# Mutating a nanobody against a Cupriavidus VOC family protein

The target is a VOC family protein from Cupriavidus. Our nanobody sits where a helix ends and runs through a short loop into a strand, a site that offers both hydrophobic side chains and exposed backbone. All structures and binding effects here are computed, and none is measured.

Target sequence: MFYGVLHSVFKITLSGGKMFKQTSMRFTHLGIYVRDLRTMVEFYTREFGLLVTDEGIGSTGPRGAFLTGDPAEHHQLVFVEGRDETSKPTTNQISFLIEDLAALRTYAKHCVEDGIPVLLTKNHGNAWSIYIKDPDGNTVEVYCHSPWYIPQPCGKPLDLSASESEILEQTEVLVRATPGWMTREEWLLSMKERLK

Starting nanobody: QVQLVESGGGLVQAGGSLRLSCAASGSSFPINQLGWYRQAPGKQREVVATSFLGGFTYYADSVKGRFTISRDNDKNTVDLQMNNLKPEDTADYYCRAVIYDDSGRRYNYWGQGTQVTVSS

This is the structural model for those sequences.
């Protein structure tokens, strides 16, 4: 079986010349429609530490706000009023990286104390995640990386009230039982080569 | 108007057990969190255990393995089975409900509390 062999199957032999798919593009931000701009801005600034960089109304447009947690980007997230009251969210989830497992466990306690609506917590093997709802009912993930990689999808039960050592031990058992596992360091190295 | 009524508190010897119950009434919306906090004299109120609407639970480190929370969504009740009680568990125990309305506004409701005293 050819783990990582997709390089040979999907490897495009593009050499010199001007090709659009050789352009280095990076995802930087997205915008979503919201029902109540003030409520959504308050939630995302409070919960995720985002800064509102600008806000305003175009001469004929709806109100909007620009939010970031990255000083290099004026915004990572844009909220624009006008979400249809009856429509389902078109965004499956929005995700925020938190520093480490200790911080994630602290955030779980915060969700309990502050009444944040937690949907579920998952052990992905690659990451540990808590899923919450924002005021508009969108799913928001707060996650951190584990020391490992395993093939995805994977989602096992996670108890964030357990100790860090217990969570690490349970994750290692899951990982070592999953064919194709590696350390996160090995995974990152392989991804640097594949994205070149 | 949401009301929370606790019951089951009392005096128990160390090593004993108690079961607390909280009944919630009057909510027009699903209760997202339904759980238990406690406050010992001179201390701040702290979480003991809570149950989320989706069935996920959270326990404080000090009670994990000894306390079990269970929730009945049909009756809007939450129970706390407290085993192997210690004098340090002596406190007023409060039921808490967290509710979101359809505008996303958060509401917190507290019961009046039930006293648990664990004698040594």
């Amino acid at each position: 079986m050819f783990y990582g062999v997709l390089h040979s199957v999907f490897k495009i032999t593009l050499s010199g010349g001007k090709m659009f798919k050789q352009t280095s593009m990076r995802f930087t931000h997205l915008g979503i429609y919201v029902r109540d701009l003030r409520t959504m801005v308050e939630f995302y600034t409070r919960e995720f530490g985002l800064l509102v960089t600008d806000e305003g109304i175009g001469s004929t447009g709806p109100r909007g706000a620009f939010l970031t947690g990255d000083p290099a980007e004026h915004h990572q997230l844009v909220f624009v009023e006008g979400r249809d009251e009856t429509s389902k969210p078109t965004t499956n989830q929005i995700s925020f990286l938190i520093e480490d497992l200790a911080a994630l466990r602290t955030y779980a306690k915060h969700c309990v104390e502050d009444g944040i609506p937690v949907l579920l917590t998952k052990n992905h093997g690659n990451a540990w995640s808590i899923y919450i709802k924002d005021p508009d009912g969108n799913t928001v993930e707060v996650y951190c990386h584990s020391p490992w990689y395993i093939p995805q999808p994977c989602g096992k039960p996670l108890d964030l009230s357990a100790s860090e050592s217990e969570i690490l031990e349970q994750t290692e058992v899951l990982v070592r039982a999953t064919p194709g596992w590696m350390t996160r360091e090995e995974w990152l190295l392989s991804m640097k080569e594949r994205l070149k | 108007q949401v009301q929370l009524v606790e019951s089951g508190g009392g005096l128990v010897q160390a090593g004993g057990s108690l079961r607390l119950s909280c009944a919630a009434s009057g909510s027009s919306f699903p209760i997202n969190q339904l759980g238990w906090y406690r406050q010992a004299p001179g201390k701040q109120r702290e979480v003991v255990a809570t149950s989320f609407l989706g069935g996920f639970t959270y326990y404080a480190d000090s009670v994990k393995g000894r306390f079990t929370i269970s929730r009945d969504n049909d009756k809007n009740t939450v129970d706390l089975q407290m085993n192997n009680l210690k004098p340090e568990d002596t406190a007023d125990y409060y039921c808490r409900a967290v509710i979101y309305d359809d505008s996303g506004r958060r509401y917190n409701y507290w019961g009046q509390g039930t006293q648990v005293t664990v004698s040594s």

Numbering runs sequentially along each chain, with no antibody scheme. At the start, binder residues Q33, V47, T50, F52 and Y58 surround target V112, while CDR3, the third binding loop, lies along target D114, G115 and P117. Each step mutates the current lead, the best design so far, and is compared with it.

## Step 1: Y58K

Binder Y58, in CDR2, rests against target A108, K109, V112 and S161. Is Y58K an upgrade for binding?

No, it's a large predicted downgrade. The model finds no reliable placement for the nanobody. Lysine gives up the broad ring and brings positive charge near target K109, and either could hurt.

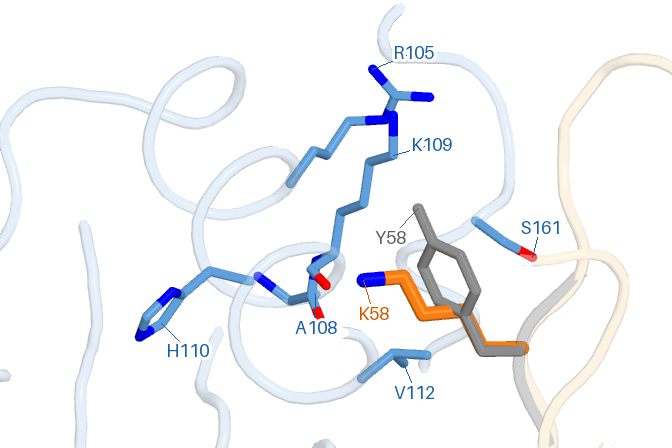
Y58K overlaid on the earlier pose near target K109 and V112, with the old side chain gray, the new one orange and target residues blue. In every panel, a dashed line is a polar contact in that particular model; the description keeps to bonds found in a majority of the models.

## Step 2: N32M

In CDR1, binder N32 touches target P117. Does N32M cost us any binding?

Yes, predicted binding falls sharply, and the pose becomes uncertain. A long hydrophobic side chain may suit this spot poorly, though there are no dependable contacts to confirm that.

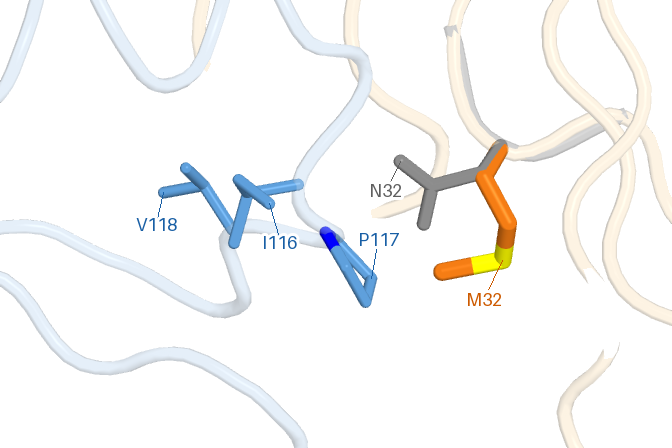
N32M overlaid on the earlier pose beside target I116, P117 and V118.

## Step 3: F56D

Binder F56, in CDR2, lies against target L119 and L120. If the binder carried F56D, would it bind more strongly?

No, predicted binding stays about the same, so we keep F56. Aspartate hydrogen-bonds to the backbone of target T121, which may offset the lost packing.

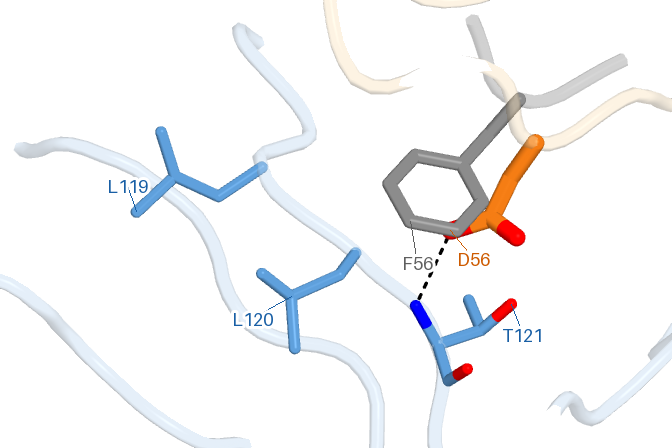
F56D beside target L119, L120 and T121.

## Step 4: G54S

Binder G54, also in CDR2, has no lasting contact with the target. Is G54S an upgrade?

Yes, it's a predicted upgrade and becomes the current lead. Serine hydrogen-bonds to the backbone of target V118 and L119 and nestles against L119, while binder Y58 leaves target A108. A small hydroxyl seems well suited to this exposed backbone.

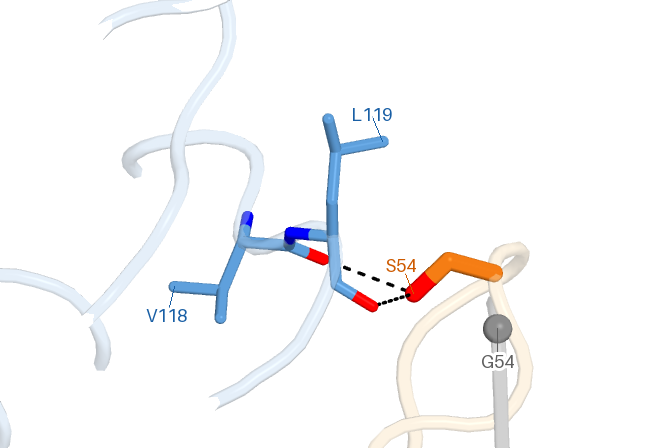
G54S beside target V118 and L119.

## Step 5: S54F, F56Q and Y58D

In CDR2, S54 bonds to target V118 and L119, F56 now touches target V118 and T121, and Y58 meets target K109 and V112. Do S54F, F56Q and Y58D together cost us binding?

Yes, the predicted loss is large, and no trustworthy pose emerges. Removing a hydroxyl and two contacting rings probably disrupts CDR2's fit, but no single mutation can be blamed.

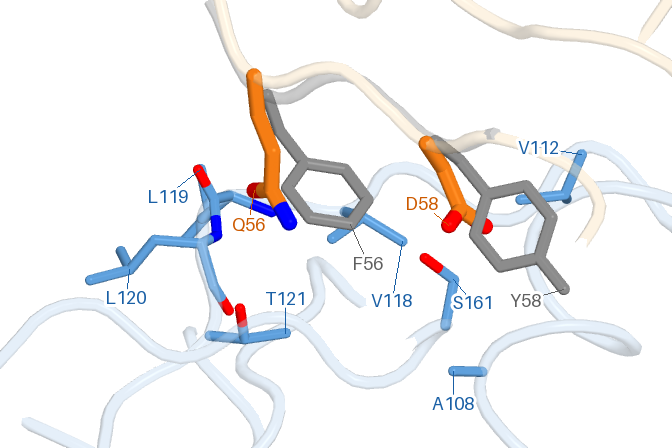
F56Q and Y58D overlaid on the earlier pose near target V112, V118 and T121.

## Step 6: S28T

Binder S28, in CDR1, makes no consistent target contact. Would S28T strengthen binding?

No, modelled binding is about the same, and S28 stays. Threonine doesn't engage the target either. A salt bridge appears between binder R106 and target D114, without evident benefit.

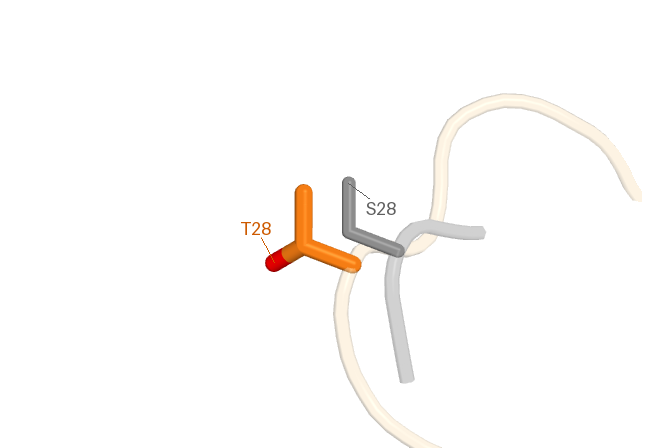
S28T, with no target residue close enough to draw.

## Step 7: S54I, F56Y and R106N

Binder S54 bonds to target V118 and L119, and binder F56 touches target V118 and T121. In CDR3, R106 contacts target D114 and G115, bonding to the former's backbone. Are S54I, F56Y and R106N an upgrade?

No, they're a steep predicted downgrade, leaving the complex poorly defined. Isoleucine cannot make serine's side-chain hydrogen bonds and asparagine lacks arginine's reach, though the mutations' effects can't be separated.

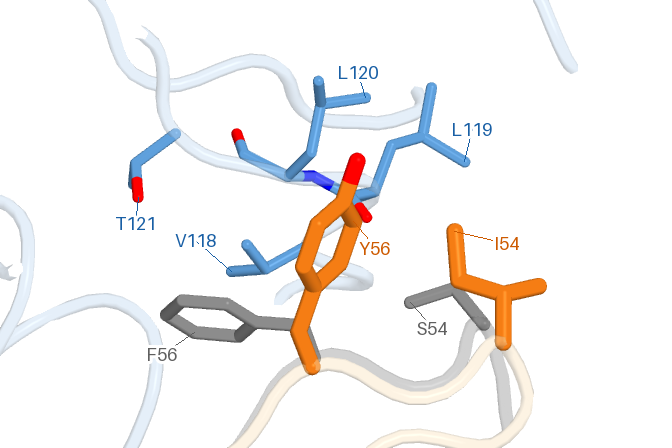
F56Y and S54I overlaid on the earlier pose along target V118 to T121.

## Step 8: S103R and G104F

Neither S103 nor G104, both in CDR3, holds a steady contact with the target. Do S103R and G104F cost us anything?

No, they gain predicted binding, and both join the current lead. Binder F104 settles against target P117, D134 and P135, while R103 finds no regular partner. The ring's added contact area is a plausible explanation, but neither mutation is tested alone.

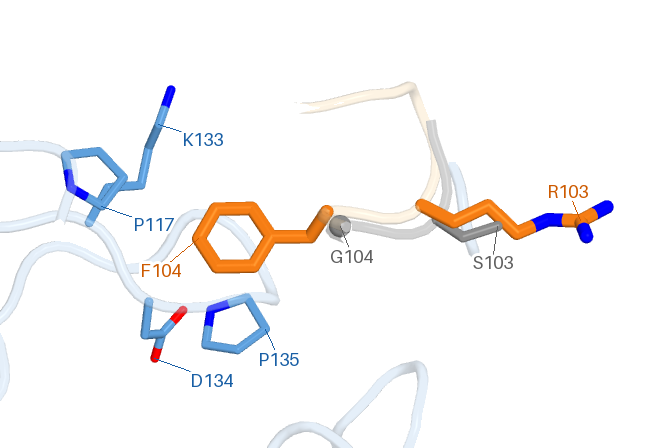
G104F and S103R with target P117, K133, D134 and P135.

## Step 9: Y59L

Binder Y59, in CDR2, hydrogen-bonds through its own backbone to target S161. Would binding get stronger with Y59L?

No, it's predicted to stay about level, so Y59 remains. Leucine keeps the same backbone bond, which probably explains why the swap matters little.

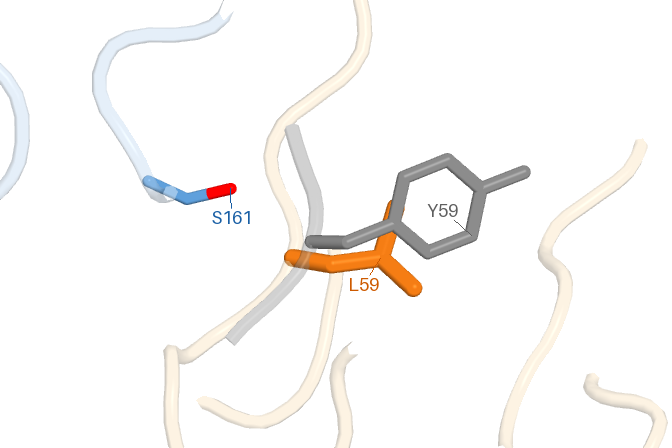
Y59L beside target S161.

## Step 10: Q33A, S54G and R106K

These binder positions all bond to target backbone: Q33, in CDR1, to C111 and V112, S54 to V118 and L119, and R106 to D114. Are Q33A, S54G and R106K an upgrade?

No, the prediction is a sideways move, and the current lead stands. Binder A33 and G54 fall out of contact, and binder K64 loses its salt bridge to target D159. Binder K106 keeps the backbone bond and adds a salt bridge to target D114, so gains and losses may cancel.

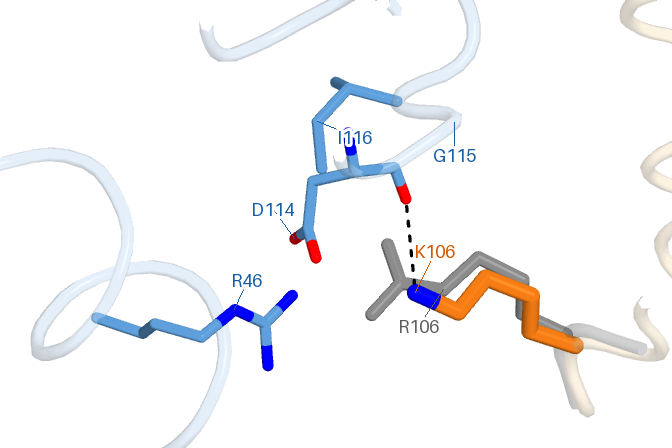
R106K with target R46, D114 and G115.

## Step 11: Y100H

Binder Y100, in CDR3, covers target G115 and P117 and bonds to the backbone of G115. Does Y100H cost us binding?

No, it brings a large predicted gain and becomes the current lead. Histidine keeps the bond and the P117 contact. Elsewhere, binder N32 gains a bond to target V118's backbone as binder S54 loses one, and binder R103 and F104 reach target R35 and K133, respectively. The smaller ring may let the loops resettle, though the contacts don't explain so large a gain.

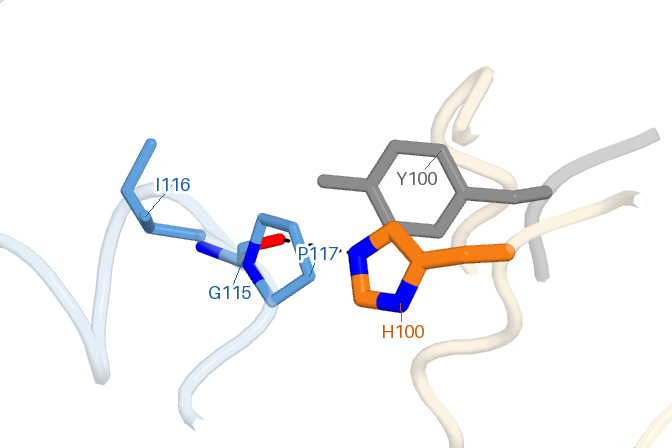
Y100H beside target G115, I116 and P117.

## Step 12: Q33I

Binder Q33 bonds to the backbone of target C111 and V112 and leans on V112. If the binder carried Q33I, would it bind more tightly?

No, predicted binding weakens greatly. Isoleucine touches only target G115, and binder Y58 and Y59 lose contacts with target K109 and S161, respectively. Besides dropping the hydrogen bonds, isoleucine may fit awkwardly enough to shift its neighbours.

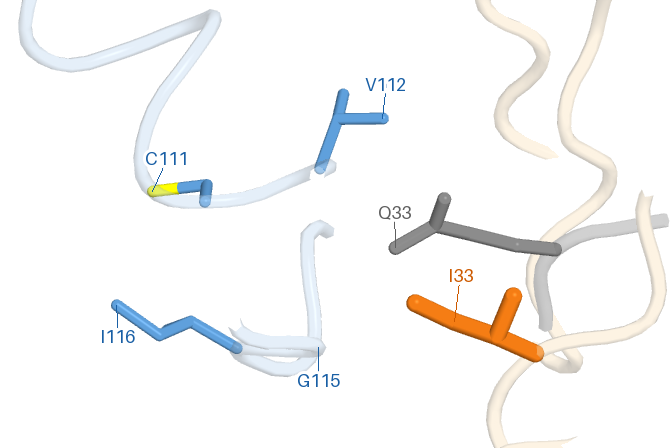
Q33I with target C111, V112 and G115.

## Step 13: R96N

Binder R96, in CDR3, hydrogen-bonds to the backbone of target V112 and E113. Is R96N an upgrade?

No, it's a major predicted downgrade. Asparagine makes no lasting contact, and binder Q33 loses its bond to target C111. Arginine's length and positive charge probably suit the carbonyls exposed at this helix end.

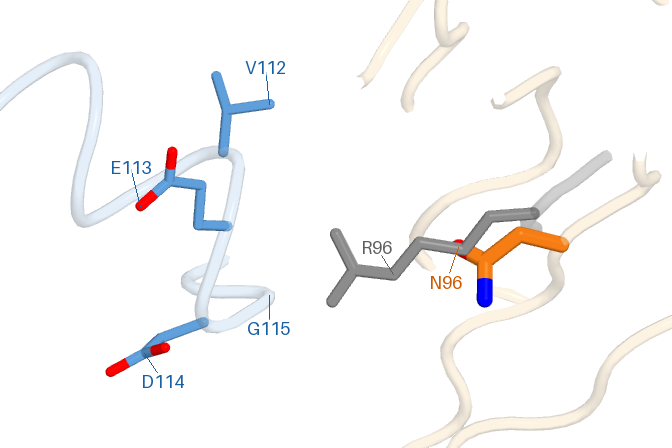
R96N with target V112, E113 and D114.

## Step 14: N32E, H100Y and R106K

Binder N32, H100 and R106 bond to the backbone of target V118, G115 and D114, respectively. Do N32E, H100Y and R106K cost us anything?

No, predicted binding improves, and the current lead takes all three, returning position 100 to tyrosine. Binder E32 rests on target P117, Y100 covers target G115 and P117 while keeping its bond, and K106 adds a salt bridge to target D114. That charge pair may help, but the gain belongs to the combination and doesn't show that tyrosine beats histidine.

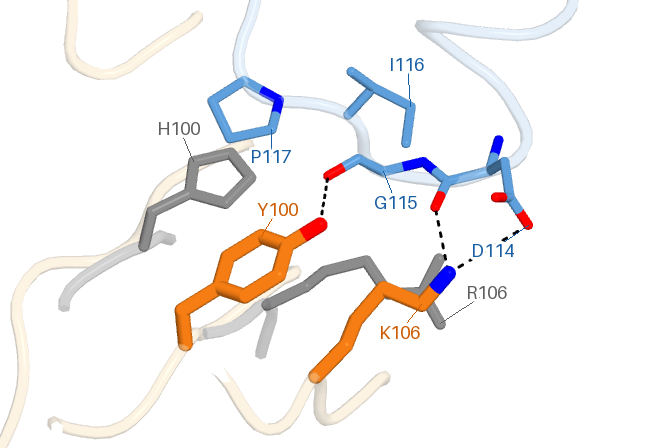
H100Y and R106K with target D114, G115 and P117.

## Step 15: F52R, S54N and Y58D

In CDR2, F52 presses on target V112 and V118, S54 bonds to target V118, and Y58 touches target V112 and S161. Would F52R, S54N and Y58D strengthen binding?

No, modelled binding is far weaker, with no credible docking arrangement. Replacing two rings with charges beside hydrophobic valines is a likely cause, although S54N could contribute.

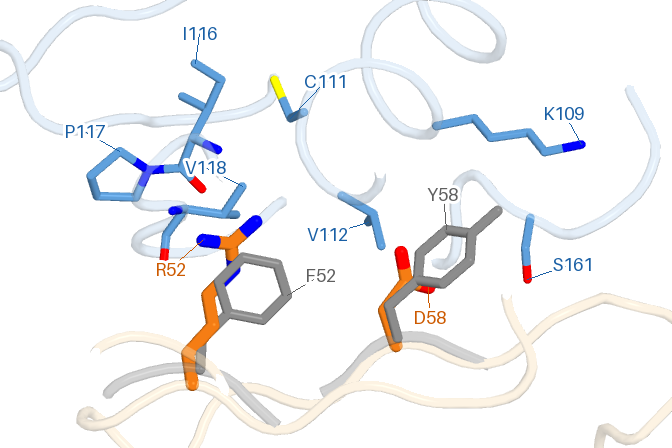
F52R and Y58D overlaid on the earlier pose near target V112, V118 and S161.

## Step 16: Y100G and F104L

Binder Y100 covers target G115 and P117, while binder F104 now spans target T39, F43, P117, D134 and P135. Are Y100G and F104L an upgrade?

No, they're a severe predicted downgrade. Glycine loses touch with the target, leucine retains only target P135, and binder K106 loses its salt bridge. Together, the smaller side chains probably leave too much surface uncovered.

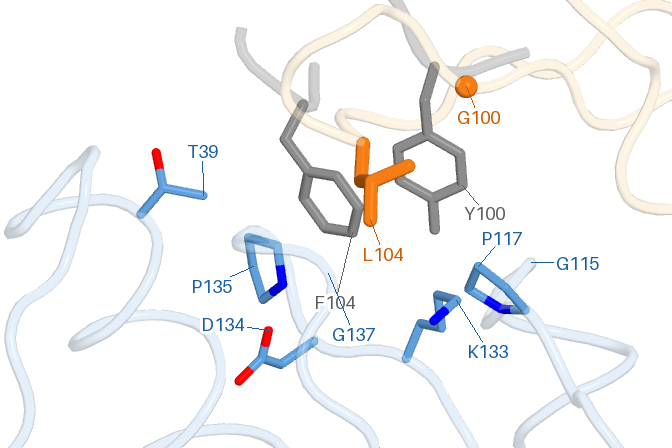
F104L and Y100G with target T39, G115, P117 and P135.

## Step 17: Q33V

Binder Q33 now bonds to the backbone of target C111, V112 and I116. Does Q33V cost us binding?

No, predicted binding holds about steady, and the current lead keeps Q33. Valine simply touches target G115, so glutamine's bonds appear dispensable here. Valine may fit more easily than the larger isoleucine, but the two are tried in different leads.

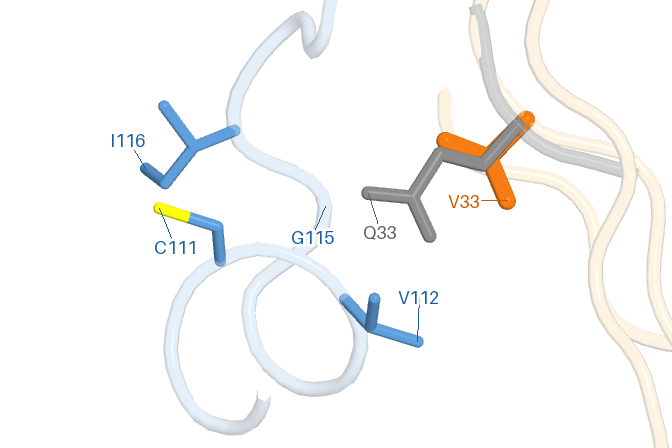
Q33V with target C111, V112, G115 and I116.

## Step 18: Y58K, Y59H and R103Q

Binder Y58 touches target V112 and S161, Y59's backbone bonds to target S161, and binder R103 forms a salt bridge with target D36. Would Y58K, Y59H and R103Q make binding stronger?

No, predicted binding drops steeply, and the nanobody can't be placed with confidence. The result echoes Y58K alone, though the other two mutations may add to the loss.

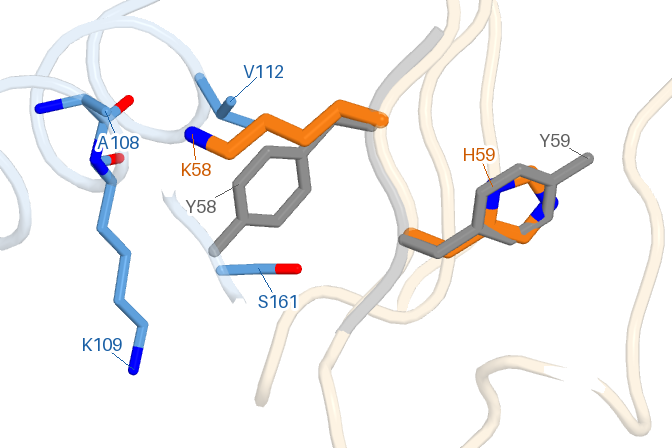
Y58K and Y59H overlaid on the earlier pose near target K109, V112 and S161.

## The resulting design

The best design comes from step 14 and carries N32E, G54S, S103R, G104F and R106K. It is predicted to bind far better than the start, with a confidently modelled interface.

Final nanobody: QVQLVESGGGLVQAGGSLRLSCAASGSSFPIEQLGWYRQAPGKQREVVATSFLSGFTYYADSVKGRFTISRDNDKNTVDLQMNNLKPEDTADYYCRAVIYDDRFRKYNYWGQGTQVTVSS

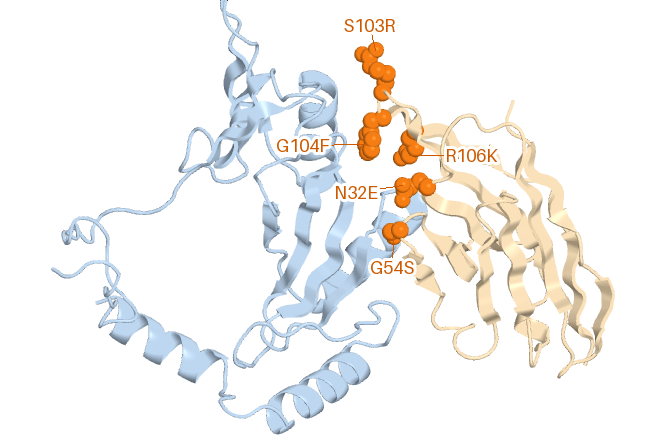
The whole final complex, with the target pale blue, the binder pale orange and side chains that differ from the start as orange spheres.

## What this target wants from a binder

The predictions favor aromatic cover over the site's hydrophobic residues: binder F52 and Y58 around target V112, tyrosine or histidine at binder position 100 over target P117, and binder F104 extending toward target P135.

They also favor hydrogen-bond donors that reach exposed target backbone, with a long arginine at binder position 96 and a small serine at 54. Binder K106 and R103 pair with target D114 and D36, though neither is tested alone.

Binder position 32 does well with polar asparagine or glutamate. There is some freedom elsewhere, since 56 accepts aspartate, 59 accepts leucine and 33 accepts valine.

The predictions argue against charge at binder position 58, methionine at 32, isoleucine at 33 and shortening R96 to asparagine. They also disfavor removing the rings at 100 and 104 together, or replacing several CDR2 contact residues at once.